A tyrosine on a loop of a Bacillota phosphoesterase sat at the center of this binding site, with a helical stretch of methionines and glutamates beside it. The binder was an 83-residue helical miniprotein. All structures and outcomes here were computed, so experiments might tell a different story.

Target: MKILIVSDTHRKNENYMKVLQKTGRLDLVIHLGDIEGSEYTIQEAAGCPVEMVAGNNDFFSNLPSEKTLQIGKYCVMITHGHHYYINMGSEMLKQEAIVQGADIVMYGHTHKPVIDISSQITAINPGSLSYPRQENRKPSYIIMELDAHGEAKFELNYID

Starting binder: MSEEEEERRRKEAFKKLMLALKKIRKAKDKPLSPEERAELLHEYMKAAIEMGIDPLDPFLVERLPEDVREEAKEIARELLRQQ

Predicted starting complex, target first:
Amino acid sequence: MKILIVSDTHRKNENYMKVLQKTGRLDLVIHLGDIEGSEYTIQEAAGCPVEMVAGNNDFFSNLPSEKTLQIGKYCVMITHGHHYYINMGSEMLKQEAIVQGADIVMYGHTHKPVIDISSQITAINPGSLSYPRQENRKPSYIIMELDAHGEAKFELNYID
Amino acid sequence: MSEEEEERRRKEAFKKLMLALKKIRKAKDKPLSPEERAELLHEYMKAAIEMGIDPLDPFLVERLPEDVREEAKEIARELLRQQ
Repeated sequence: MKILIVSDTHRKNENYMKVLQKTGRLDLVIHLGDIEGSEYTIQEAAGCPVEMVAGNNDFFSNLPSEKTLQIGKYCVMITHGHHYYINMGSEMLKQEAIVQGADIVMYGHTHKPVIDISSQITAINPGSLSYPRQENRKPSYIIMELDAHGEAKFELNYID
Repeated sequence: MSEEEEERRRKEAFKKLMLALKKIRKAKDKPLSPEERAELLHEYMKAAIEMGIDPLDPFLVERLPEDVREEAKEIARELLRQQ
């Protein structure tokens, strides 16, 4: 099982298209928000199921602000993160995810990639495919794969 | 005040907010006196204001246990009147 995790494309979908071409076959795409009206484009280009949540810039969208998914043995909470004040720190989001019984929480909003694996919760942010804010300023995304034993692996990737 | 100093102050307020929330949530296991509860809710709402957040924001209020939400909102209203 191979999953593409992206966020914060902000109507600029060139890099999303490049990533889809590069990754090949996918079982799921997860978009963590700030899609800004390009939901149809994101879904149609994927060629597989797409889960989307609304970001702070997704005014009047029909998207949920938060979802819980089952991915293999993992309970996964997805949200954009802005309602949890994620720019101030991840503690509120991580505590809420733990309370909900999530094994993995995925968020966006900060435009900075994170893979933070701990015994209580795994917290993942793919960064932004359009407007990266981390030091190297490269657009980023995460590939999640389940191995033959159902264990998750996360790979942070950049676009040069 | 510089933008960097204001951001640092807001992040410190966020730490205070999280500490108060943790104590309020633990009170489910060992009830607080009305005085202790009001003090923690006051700390929570004051920290939200220091962060530049509307303390009546539904997402902020929803983090609190349901049984204290009305008291917390009244404290928030009082704090806003004092500005």

That tyrosine, Tyr85, met binder residues Met51, Ile53, Asp57 and Leu60. The binder's first helix lay along the target's Met88, Gly89, Glu91 and Met92, while its third reached His83, Met92 and Glu96. Each mutant was compared with the reference, the best design up to that point.

## Phe14 and Arg63

The model said Phe14Trp + Arg63Phe greatly weakened the interface. In the binder's first helix, Trp14 kept the target's Met88 and Met92 but traded Gly89 for Tyr85. In the third, Phe63 reached Tyr84 and Tyr85 but could not replace arginine's salt bridge to Glu96. Binder Lys22 also lost Glu91, and Met51 lost Tyr85. The new aromatic packing apparently did not repay these losses.

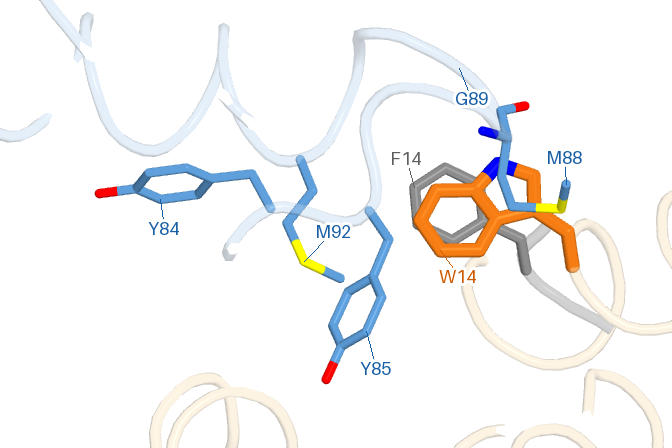
Phe14Trp near target Tyr85, Met88, Gly89 and Met92, with the old side chain gray, the new one orange and target residues blue. Each close-up shows one of several predicted models, with close polar atoms joined by dashes; the discussion ignores those that don't recur across predictions.

## Lys22, Met51 and Arg63

When Lys22Tyr + Met51Gln + Arg63Asn was introduced into the reference, predicted binding declined sharply, and the model could not place the binder reliably. Lys22 and Arg63 had paired with the target's Glu91 and Glu96, while Met51, in the second helix, had rested on Tyr85. Removing both charges and making a nonpolar contact polar may have been too much at once.

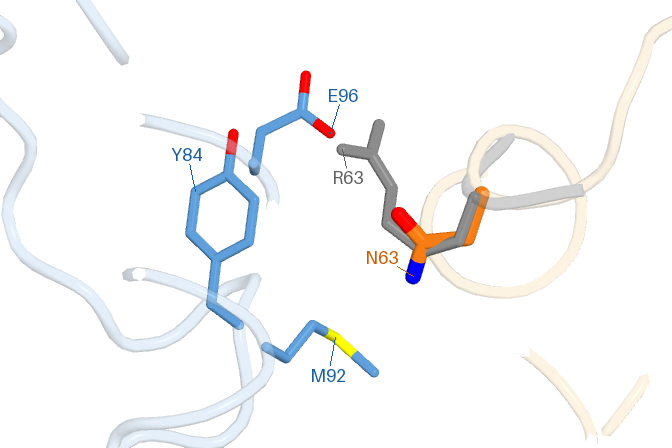
Arg63Asn, overlaid on the reference pose, with target Tyr84, Met92 and Glu96.

## Lys11 and Met18

Per the model, Lys11Glu + Met18Arg probably lowered affinity a great deal. Both first-helix residues had provided packing, Lys11 against the target's Met88 and Met18 against Glu91 and Met92. Arginine might seem a natural partner for Glu91, but it could also put charge against Met92. No dependable pose emerged to test that idea.

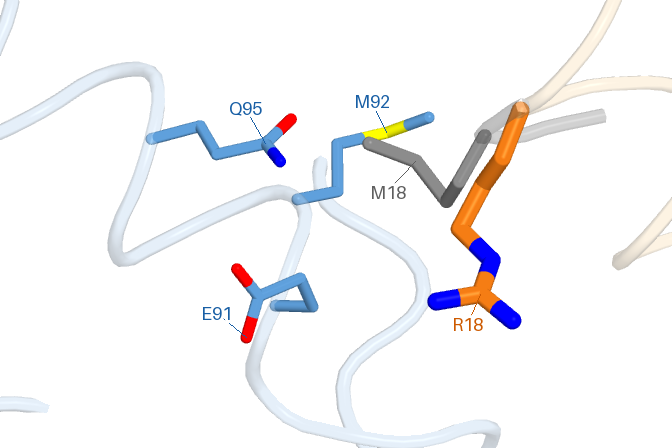
Met18Arg beside target Glu91, Met92 and Gln95.

## Arg10, Met18 and Phe59

The model's output for Arg10Thr + Met18His + Phe59Asp was severely impaired binding, with the binder's position left uncertain. Arg10 had only grazed the target's Met88, so the likelier causes were losing Met18's flexible packing on Glu91 and Met92, or Phe59's ring against His83.

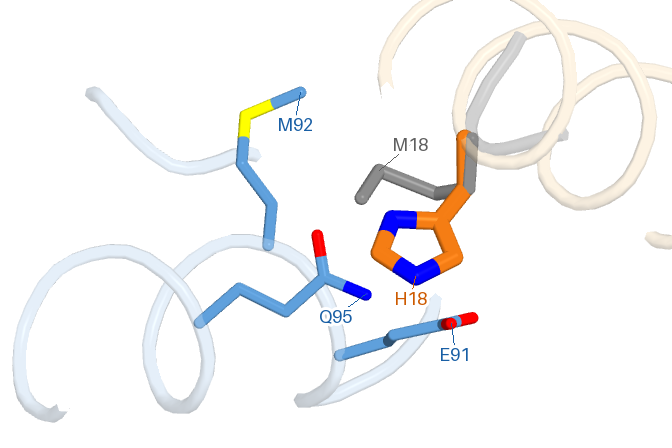
Met18His, overlaid on the reference pose, with target Glu91, Met92 and Gln95.

## Lys11, Ile53 and Phe59

The model said Lys11Thr + Ile53Val + Phe59His strengthened the interface. In the third helix, His59 still packed on the target's His83 and added a hydrogen bond that phenylalanine cannot make. The smaller Val53, in a loop, kept its contact with Tyr85, while Thr11 all but lost Met88. The hydrogen bond was a plausible source of the gain, though it was not isolated. All three substitutions entered the reference.

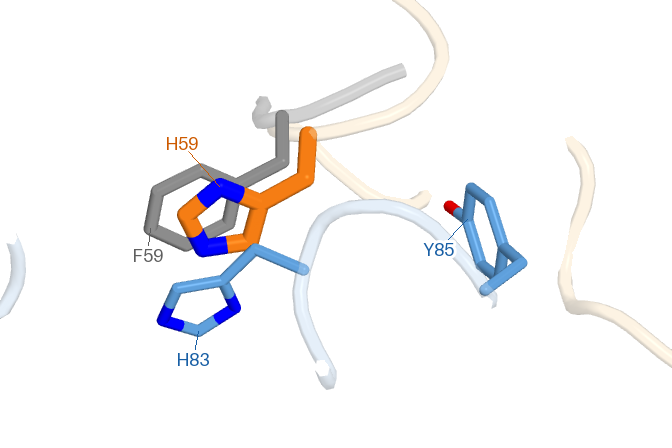
Phe59His with target His83 and Tyr85.

## Leu17 and Lys22

With Leu17Met + Lys22Arg introduced into the reference, predicted binding declined. Met17 only brushed the target's Met92, as leucine had, and Arg22 preserved the salt bridge to Glu91. The contacts did not explain the drop from these conservative first-helix changes.

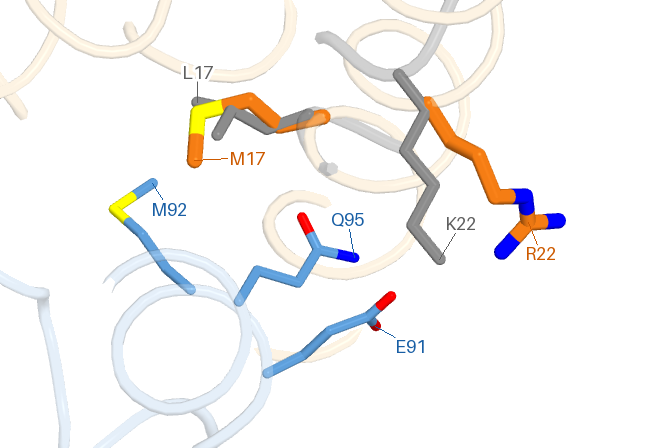
Lys22Arg + Leu17Met near target Glu91, Met92 and Gln95.

## Lys22 and His59

Per the model, Lys22Phe + His59Glu probably cut affinity steeply, and no reliable complex was found. Phenylalanine could not form Lys22's salt bridge to the target's Glu91. Glutamate can accept hydrogen bonds, but it brought a negative charge and lacked the ring His59 had laid against His83. Either change could have been responsible.

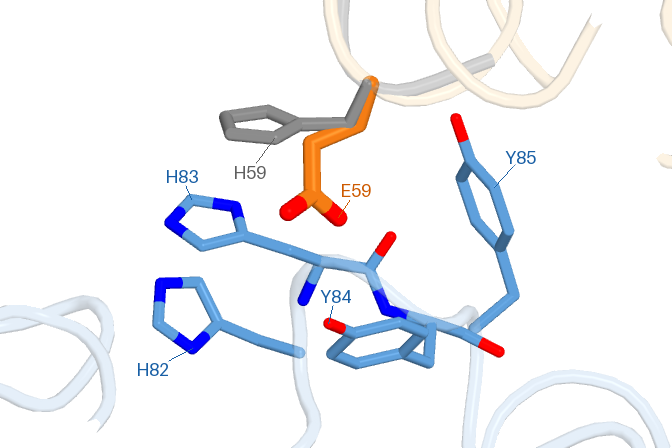
His59Glu, overlaid on the reference pose, with target His82, His83, Tyr84 and Tyr85.

## Leu17, Val53 and Leu60

For Leu17Met + Val53Glu + Leu60Gln, the model returned heavily impaired binding and no trustworthy pose. Leu17 had been peripheral, but Val53 and the third helix's Leu60 had both packed on the target's Tyr85. Polar side chains are costly to remove from water, so they probably made a poor lining around that ring.

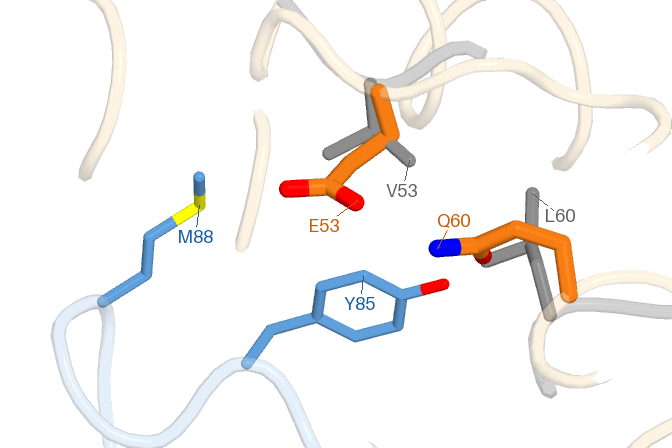
Val53Glu + Leu60Gln, overlaid on the reference pose, with target Tyr85 and Met88.

## Leu60 and Arg63

The model said Leu60Ile + Arg63Tyr weakened the interface drastically, leaving the binding mode unresolved. Arg63 had lain on the target's Met92 while pairing with Glu96, and tyrosine could offer packing but no charge. Isoleucine branches closer to the backbone than leucine, which may have suited the helix or the fit against Tyr85 less well.

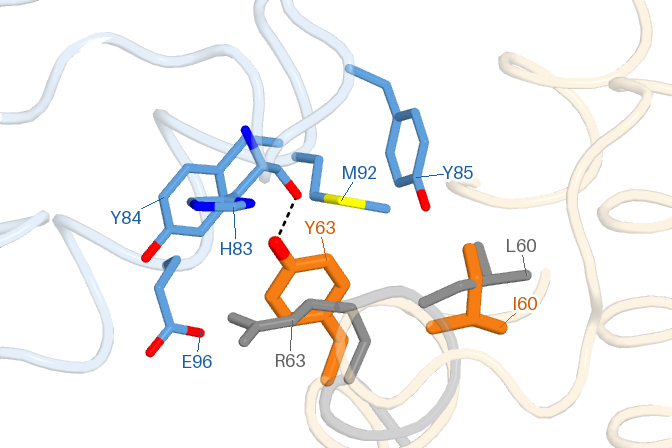
Arg63Tyr + Leu60Ile with target Tyr84, Tyr85, Met92 and Glu96.

## His59 and Leu60

Once His59Tyr + Leu60Ile was introduced, predicted binding fell far below the reference. Ile60 still met the target's Tyr85, and Tyr59 spread across His82, His83 and Tyr85, but the hydrogen bond to His83 vanished and the binder shifted. Its Phe14 left Met88 and Gly89, and its Met18 left Glu91. Binder Glu7 gained a hydrogen bond to the backbone of Glu91, at the price of bringing like charges together. Broader local contact seemed to cost the first helix its seat.

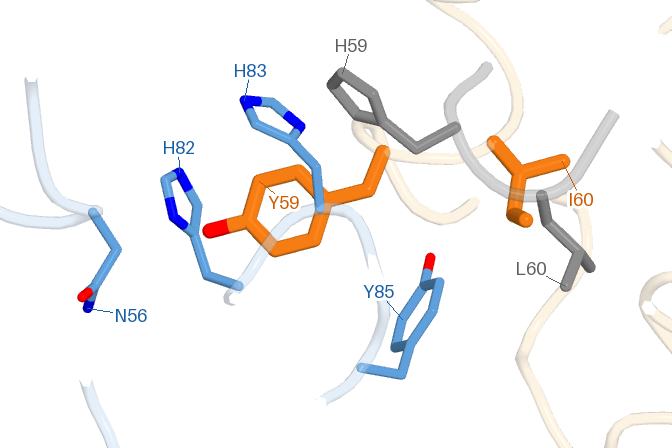
His59Tyr + Leu60Ile with target His82, His83 and Tyr85.

## Arg10 and Met18

Per the model, Arg10Leu + Met18Asn probably reduced affinity dramatically, and the binder had no convincing placement. Arg10 had hardly engaged the target's Met88, whereas Met18 had covered Glu91 and Met92. Asparagine, like arginine and histidine earlier, is more polar than methionine, suggesting a need for nonpolar packing here, although position 18 never changed alone.

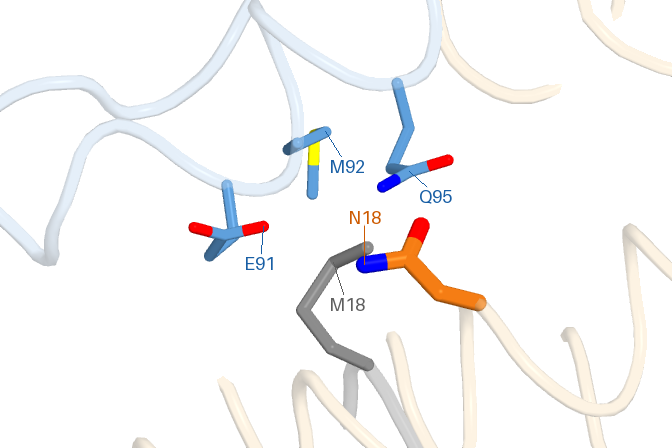
Met18Asn beside target Glu91, Met92 and Gln95.

## Asp57 and Arg63

The model's verdict on Asp57Asn + Arg63Ile was impaired binding. In the loop before the third helix, Asp57 had hydrogen-bonded to the target's Tyr85, but neutral Asn57 made only marginal contact. Ile63 packed on Tyr84 and Glu96, giving up Met92 and the salt bridge. The lost polar links probably outweighed the new packing.

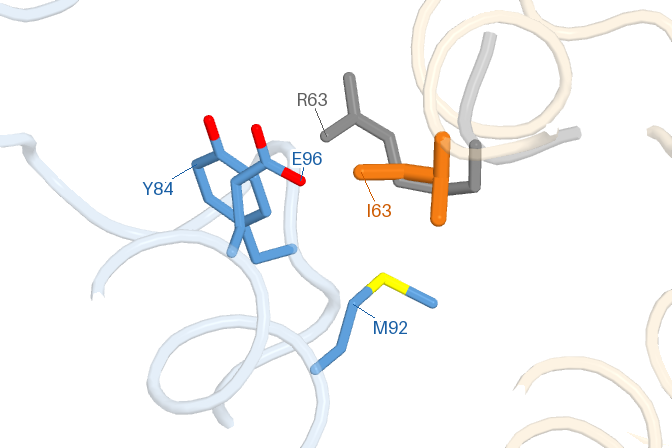
Arg63Ile with target Tyr84, Met92 and Glu96.

## Met51 and His59

The model said Met51Ala + His59Gln substantially weakened the interface. Met51 had spanned the target's Tyr85 and Met88, while alanine scarcely reached Met88. Gln59 stayed against His83 without the hydrogen bond. Binder Val53 picked up Met88, Arg63 picked up Tyr84, and Phe14 traded Gly89 for Tyr85, but these adjustments apparently fell short of compensating.

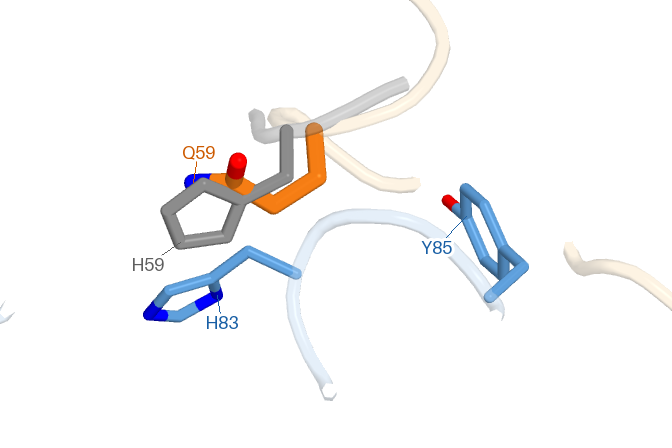
His59Gln with target His83 and Tyr85.

## Thr11 and Ala76

When Thr11Lys + Ala76Gly was introduced into the reference, predicted binding improved. The restored lysine packed on the target's Met88, presumably through a hydrocarbon stem that threonine lacks, and binder Arg63 gained contact with Tyr84. Position 76, in the fourth helix, had no lasting target contact before or after. Lys11 offered the simpler explanation, though an indirect effect of glycine remained possible. Both substitutions were carried forward.

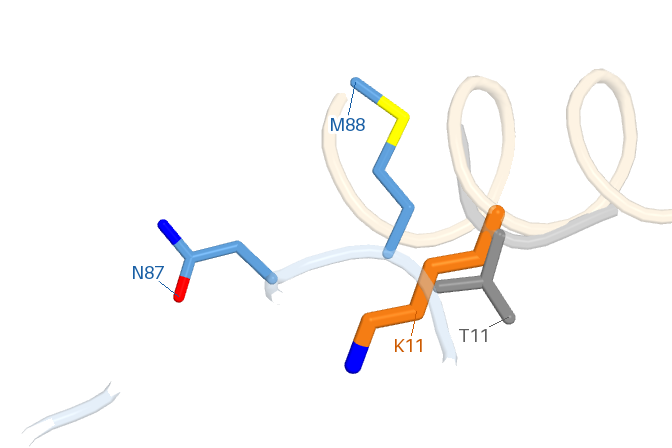
Thr11Lys beside target Asn87 and Met88.

## Phe14, Met51 and Val53

Per the model, Phe14Glu + Met51Gln + Val53Ile probably lowered affinity severely, with no credible pose remaining. Phe14 had touched the target's Tyr85, Met88, Gly89 and Met92, and Met51 had shared Tyr85 and Met88. Isoleucine at 53 had packed on Tyr85 in the starting binder, so suspicion fell mainly on putting charged and polar groups into this largely nonpolar patch.

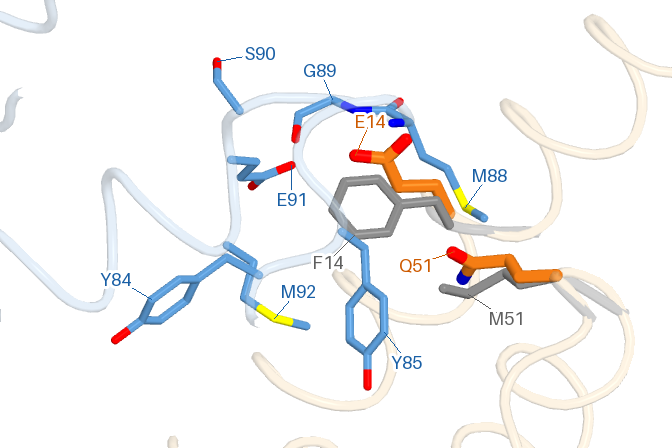
Phe14Glu + Met51Gln, overlaid on the reference pose, with target Tyr85, Met88, Gly89 and Met92.

## Arg10 and Val53

The model's output for Arg10His + Val53Gly was strongly impaired binding. His10 made fuller contact with the target's Met88 than arginine had, but Gly53 had no side chain to hold Tyr85. Binder Leu60 also lost a backbone hydrogen bond to Tyr85, Met51 lost Met88, and Arg25 lost its salt bridge to Glu96. An emptier, more flexible loop could have loosened the neighboring contacts.

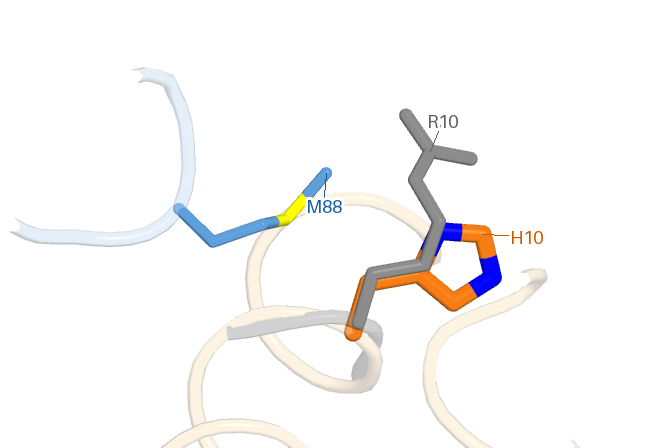
Arg10His beside target Met88.

## What this target wants

The best design was the Thr11Lys + Ala76Gly mutant. It differed from the start by Ile53Val + Phe59His + Ala76Gly and was predicted to bind far better, with a confidently modelled interface.

Final binder: MSEEEEERRRKEAFKKLMLALKKIRKAKDKPLSPEERAELLHEYMKAAIEMGVDPLDPHLVERLPEDVREEAKEIGRELLRQQ

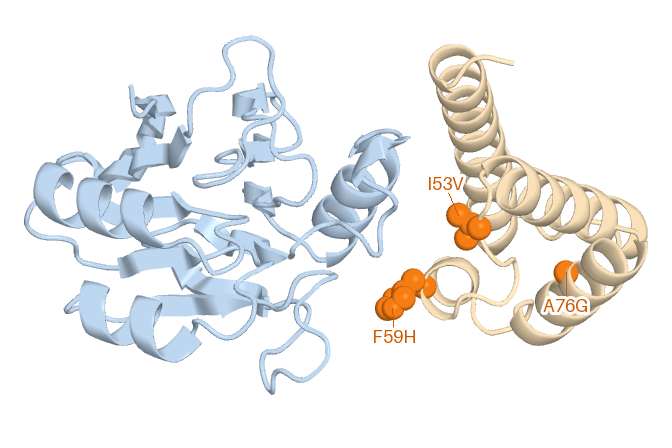
The final complex, with the target pale blue, the binder pale orange and side chains that differ from the start as orange spheres.

The predictions favored enclosing the target's Tyr85 with the binder's nonpolar Met51, Val53 and Leu60, with Asp57 supplying a hydrogen bond. Along the target's methionines, they favored phenylalanine at binder position 14, methionine at 18 and a long side chain such as lysine at 11. Histidine at 59 both packed on and hydrogen-bonded to His83, and arginines at 25 and 63 answered the charge of Glu96. Lys22's salt bridge to Glu91 was absent from the final interface, although every mutant that replaced that lysine fared worse.

The changes to avoid, by these predictions, were polar replacements in the nonpolar patch, cutting 51 or 53 down to alanine or glycine, removing the charge at 63, and bulkier rings at 14 or 59. Since substitutions always came in groups, these preferences remain inferences, but added contacts repeatedly failed to help when established ones were lost.